# A nanobody against prefoldin subunit 2

The target was prefoldin subunit 2 from diatoms (Bacillariophyta): MATTAVPQAVAQKYRELTQDCQQLMSKIAELETDRNEHKLVEETLEPLDPDRRAFRLVGGVLVERTVKEVLPSVRTNRENMEKVIGNLTERLNTKQKETAEFRKKHNLVEGKDPRT

The starting binder was a 125-residue nanobody: DVQLVESGGGSVQAGGSLRLSCAASGKTSSIKAMGWFRQAPGKEREGVAAGNRYLDDTYYADSVKGRFTVSLDNAENTVYLQMNSLKPEDTALYYCAASTWFGDDPLDPEGYAYWGQGTQVTVSS

Structure prediction before any mutation:
């Protein structure tokens, strides 16, 4: 193999691209966990009597509400999390393509630090 | 819980600039959005600018578009408001706010659970 060192700017850009992908994947996983928890709450509340007691945490204080007051908020938050997850997933796909193109252009090896 | 501390308020002549900052502490990993709100005497609190912690999207009231810039530093749990070309109409108590949820309207104060004490911005003509 040629002993040509990878230029420092190329190595740094590649690290930035791979770190961006890792950060996006981590954000998606975090939100997917939170979204699933909200979905479970939503499914638990949905069959209940709308006037039944439910509690909401507001600024560290447990505030008594009813199912009809809480369920729409939980549902809206879960739906909005899904929209954010969708957007992040599109960004991840785009960044992964950019990273693959950069790797090919500079003859880099996937998953290997191109340190100079 | 989350605590918010604003700074950077003050007095400036029309056309001037100010930069507000707001540092969050406590359970900051739960924050989904941060924003800036303002309340002038005798008026209701209104949304000024807000950002999403996970996306680069920013939102602005029509009255401040092109003059104000919101930015979030997730590593420092800090939101900034750069205010340029200030007008006397911008005079208000400015509040930092944080939400643990993604609301439908990033500039709706009802979507925010945590609030700072406010920092006064006064713009003289």

Residues are numbered sequentially along each chain, not by an antibody scheme. All structures and binding outcomes here were computed, and none came from an assay.

The site was largely helical, with the target's hydrophobic L31, M81, V84 and L88 set among polar and charged residues. The binder approached it with K32 from CDR1, Y54, L55 and D56 from CDR2, and W101, F102, D104 and Y114 from CDR3. Each variant was made from the best design so far, called the parent sequence.

## S30->R/R53->A

The binder's S30, in CDR1, had no stable target contact, while R53, in CDR2, grazed the target's K27. Against the parent sequence, the variant won on predicted affinity, and both edits were kept.

R30 lay against the target's D34 and formed salt bridges with D34 and E37, whereas A53 made no lasting contact. The binder's Y54 exchanged packing on target E30 for L88, and F102 added packing on target N80. Charge pairing plausibly helped, although neither edit was tested alone.

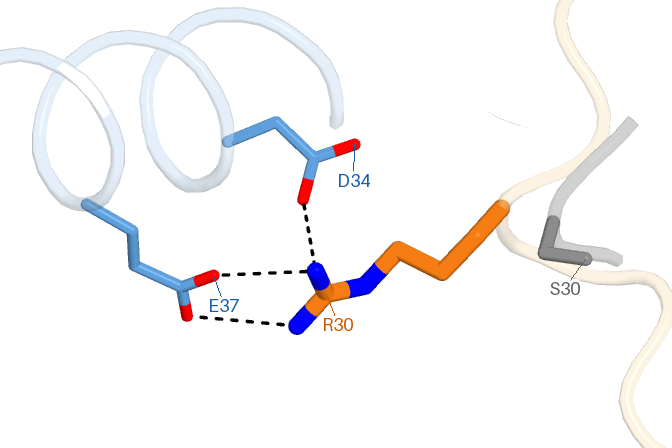
S30->R beside target D34 and E37, with the old side chain gray, the new one orange and target residues blue. Each close-up shows one of several predicted models, with close polar atoms joined by dashes; only those that persist from model to model count as bonds in the text.

## D56->G/F102->H

In CDR2, D56 formed a salt bridge with the target's R91. In CDR3, F102 nestled against target L31, N80, M81 and V84, with backbone hydrogen bonds to N77 and N80. The variant was predicted to bind far more weakly than the parent sequence.

No reliable pose emerged. A polar imidazole may suit that hydrophobic patch poorly, but this comparison could not separate the edits.

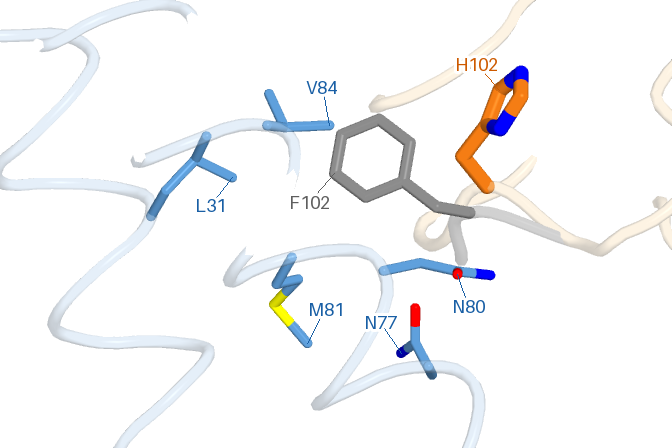
F102->H laid onto the parent's pose, with target L31, N77, N80, M81 and V84.

## G103->R

G103, in CDR3, only brushed the target's N80. Relative to the parent sequence, arginine weakened the predicted association.

The variant could not be placed with confidence. The loop may need glycine's small size or backbone freedom beside F102.

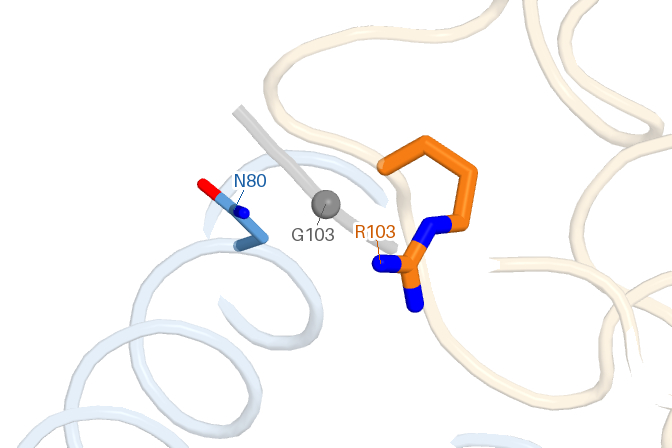
G103->R beside target N80.

## L55->F/F102->M

L55, in CDR2, rested on the target's V84, N87 and L88, sharing V84 with the binder's F102. In this variant, the modelled bond with the target was far weaker than in the parent sequence.

Its contacts were unresolved. Both replacements were hydrophobic, suggesting that shape also mattered at one or both positions.

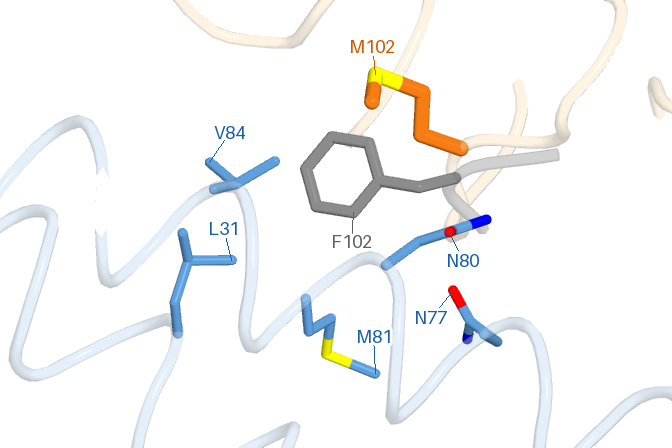
F102->M laid onto the parent's pose, with target L31, N77, N80, M81 and V84.

## S29->T

S29, in CDR1, lightly touched the target's E30. The threonine variant roughly tied with the parent sequence on predicted affinity and was not kept.

T29 made the same glancing contact, so its extra methyl group apparently added little.

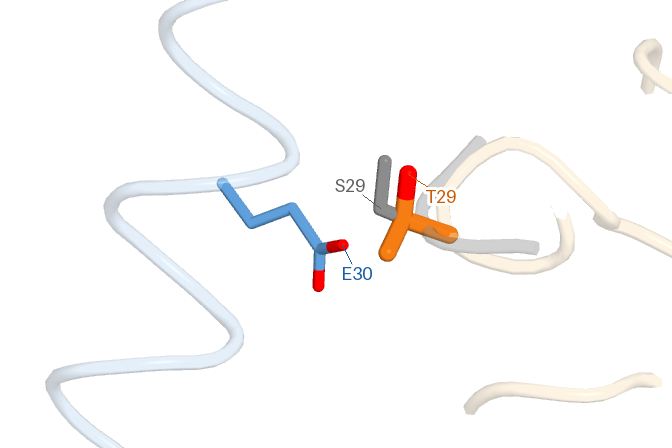
S29->T beside target E30.

## D104->P

D104, in CDR3, hydrogen-bonded to the target's N80. With proline there, the nanobody was predicted to bind more weakly than the parent sequence.

No dependable pose was found. Proline lacks a hydrogen-bonding side chain and constrains the backbone, and either could have hurt.

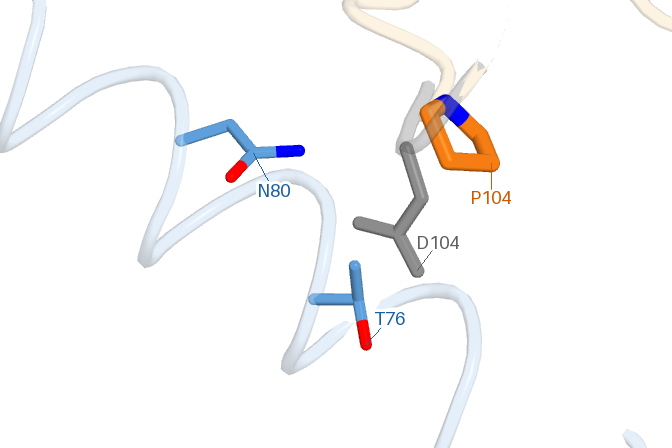
D104->P with target T76 and N80.

## D56->G

This edit removed the CDR2 carboxylate that paired with the target's R91. Relative to the parent sequence, it strengthened the computed association and was carried forward.

G56 had no persistent target contact, and the binder's R30 lost its packing on target D34, so the contacts did not explain the gain. Glycine may have relaxed the loop. The result also pointed to F102->H as the likely liability in the earlier pair.

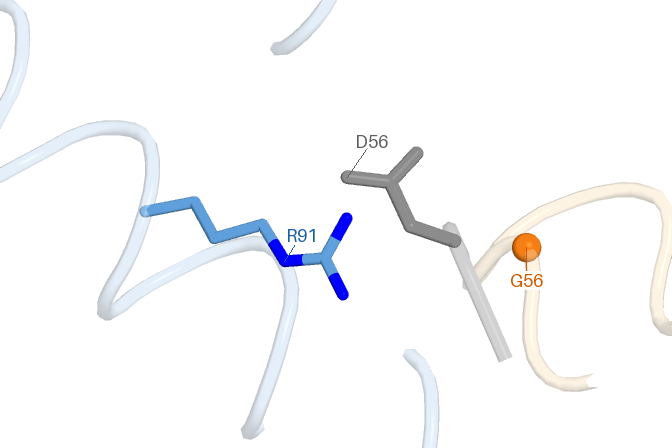
D56->G beside target R91.

## K32->W/W101->Q

K32, in CDR1, leaned on the target's L31 and formed a salt bridge with D34. W101, in CDR3, covered target S73, V74 and N77. Predicted binding was far weaker in the variant than in the parent sequence.

The pose was uncertain. The lost charge, added bulk at position 32 or lost aromatic surface at 101 could each have contributed.

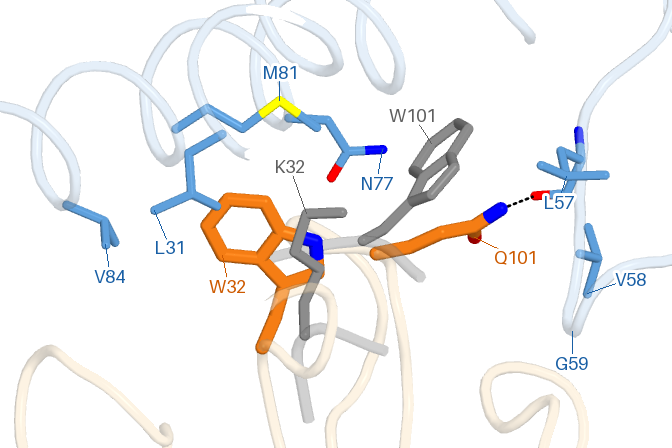
K32->W/W101->Q with target residues including L31, G59, N77, M81 and V84.

## F102->V

The binder's F102 lay across the target's L31, N80, M81 and V84. Against the parent sequence, the valine variant lost heavily on predicted affinity.

It gave no convincing pose. Valine is hydrophobic but was probably too short to span the patch covered by the phenyl ring.

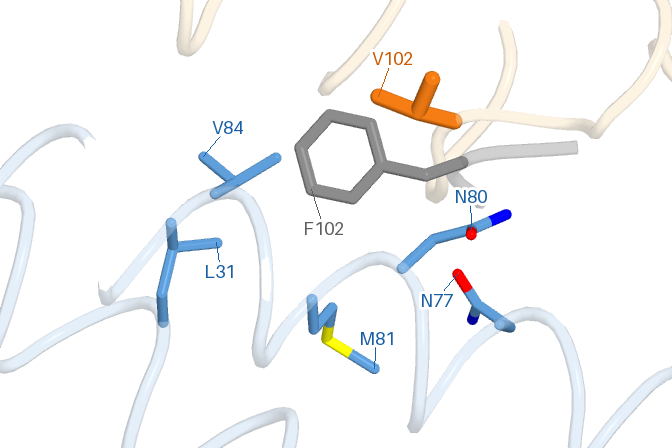
F102->V laid onto the parent's pose, with target L31, N77, N80, M81 and V84.

## Y54->A

Y54, in CDR2, packed against the target's K27, L31 and L88 and hydrogen-bonded to E30. The alanine variant was predicted to bind much more weakly than the parent sequence.

Its placement was unresolved. A methyl group presumably could replace neither the ring's packing nor the hydrogen bond.

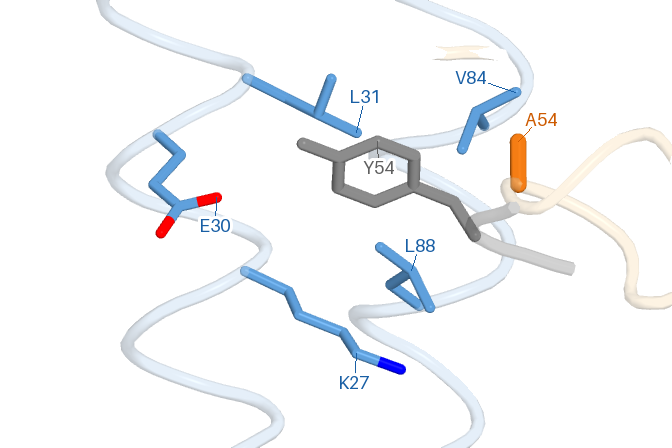
Y54->A laid onto the parent's pose, with target K27, E30, L31, V84 and L88.

## N52->I/Y54->N

In CDR2, N52 skimmed the target's V84, while Y54 engaged target K27, E30, L31 and L88. Together, the edits greatly weakened the modelled association relative to the parent sequence.

No new contacts could be assigned. Losing the ring was a plausible cause, as with alanine, but the effect of I52 remained unknown.

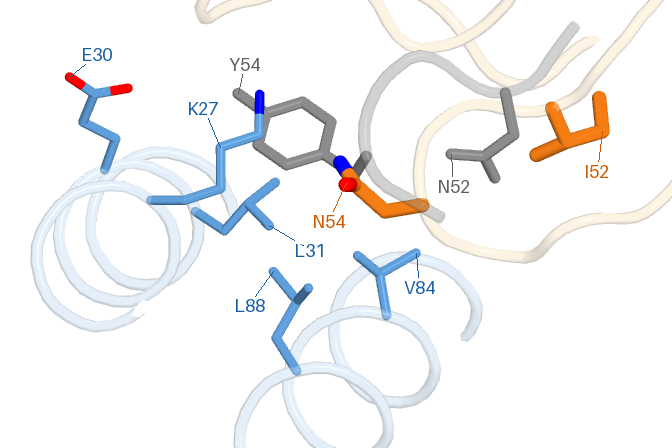
N52->I/Y54->N with target K27, E30, L31, V84 and L88.

## Y54->E/D104->E

The binder's Y54 and D104 hydrogen-bonded to the target's E30 and N80, respectively. With glutamate at both positions, the computed bond with the target was far weaker than in the parent sequence.

No trustworthy pose resulted. E54 would replace an aromatic ring with negative charge near the target's E30, though the longer acid at 104 may also have hurt.

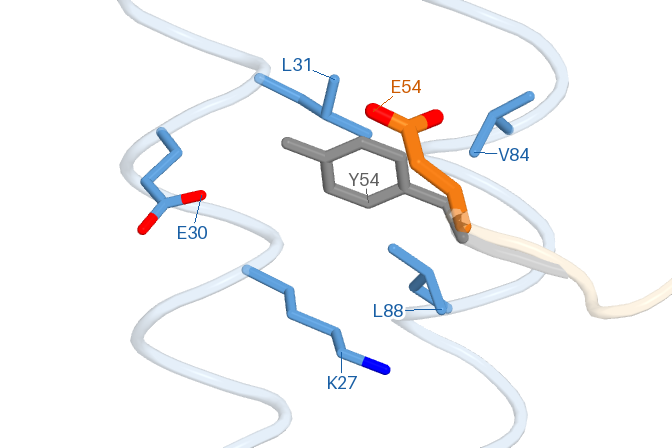
Y54->E laid onto the parent's pose, with target K27, E30, L31, V84 and L88.

## L55->V

The binder's L55 contacted target V84, N87 and L88, and by now had a backbone hydrogen bond to R91. Against the parent sequence, the valine variant lost on predicted affinity.

V55 kept that bond and packed against N87, L88 and R91, but no longer against V84. The shorter reach likely accounted for the loss.

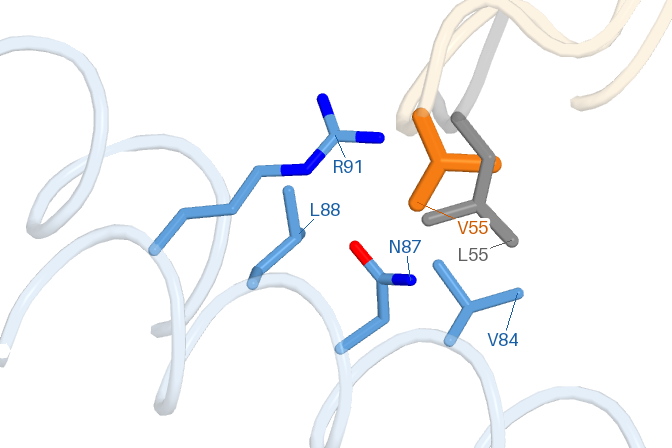
L55->V with target V84, N87, L88 and R91.

## L55->F

Phenylalanine replaced the same leucine over the target's V84, N87 and L88. This variant was predicted to bind far more weakly than the parent sequence.

It could not be positioned reliably, perhaps because the ring was too bulky. This edit could have sufficed to sink L55->F/F102->M, leaving methionine's effect unsettled.

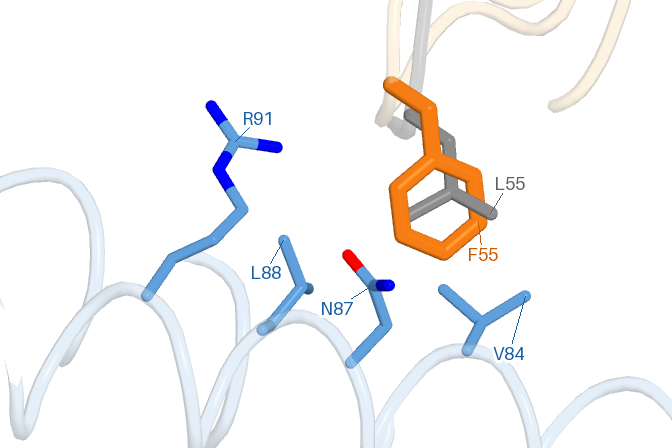
L55->F with target V84, N87, L88 and R91.

## A33->Y

A33, in CDR1, had no sustained contact with the target. In the tyrosine variant, predicted binding was stronger than in the parent sequence, and the edit was kept.

Y33 made no sustained contact either, but the binder's R30 regained its packing on target D34. The benefit may have been indirect, through support of the loop.

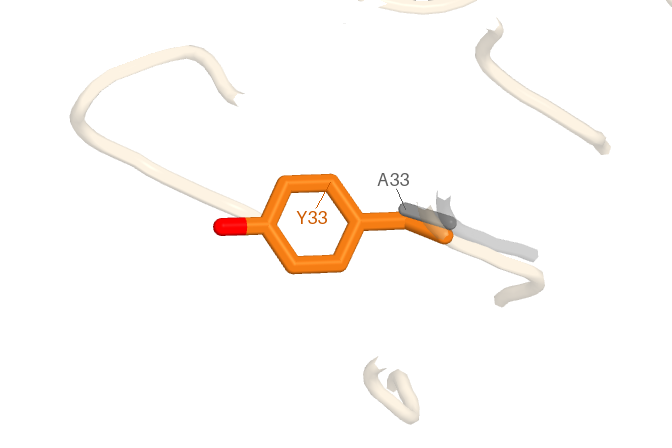
A33->Y, with no target residue near enough to draw.

## D57->E

D57, in CDR2, lacked any stable target contact. The glutamate variant and the parent sequence were about level on predicted affinity, so the parent stood.

E57 likewise found no partner, consistent with a conservative change outside the contact surface.

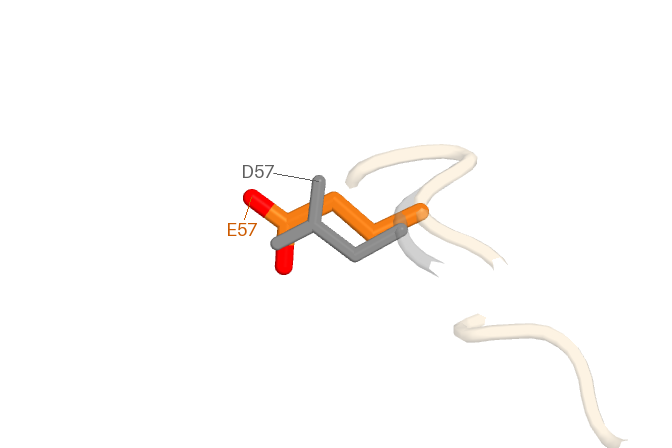
D57->E, with no target residue near enough to draw.

## The final design

The best design carried S30->R/A33->Y/R53->A/D56->G: DVQLVESGGGSVQAGGSLRLSCAASGKTSRIKYMGWFRQAPGKEREGVAAGNAYLGDTYYADSVKGRFTVSLDNAENTVYLQMNSLKPEDTALYYCAASTWFGDDPLDPEGYAYWGQGTQVTVSS

It was predicted to bind far better than the starting nanobody, with moderate confidence in the modelled interface.

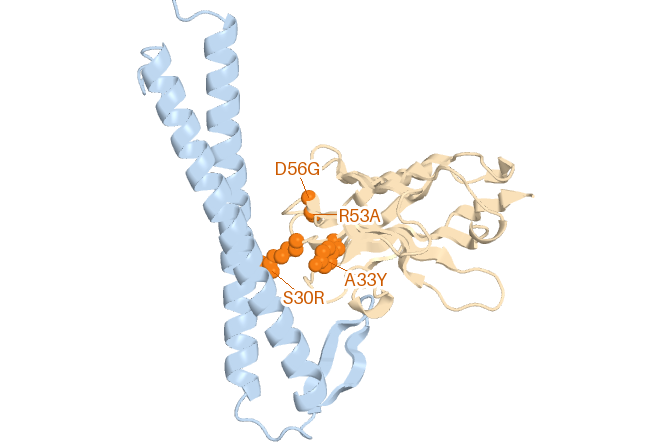
The final complex, with the target pale blue, the binder pale orange and changed side chains as orange spheres.

## What the target wants from a binder

The predictions favored a closely fitted core of binder Y54, L55 and F102 over the target's L31, M81, V84 and L88. That meant aromatic rings at 54 and 102, the former also bonding to target E30, and leucine's reach without extra bulk at 55.

Around this core, they favored positive side chains at binder positions 30 and 32 facing the target's acidic D34 and E37, and tryptophan at 101, although these positions were only edited in pairs. They also preferred glycine at 56 and 103, tyrosine at 33, and a hydrogen-bonding aspartate at 104.

The predictions argued against shrinking the core aromatics, resizing L55, or placing arginine at 103 or proline at 104. Not every salt bridge was worth preserving, since giving up the one to target R91 improved predicted binding.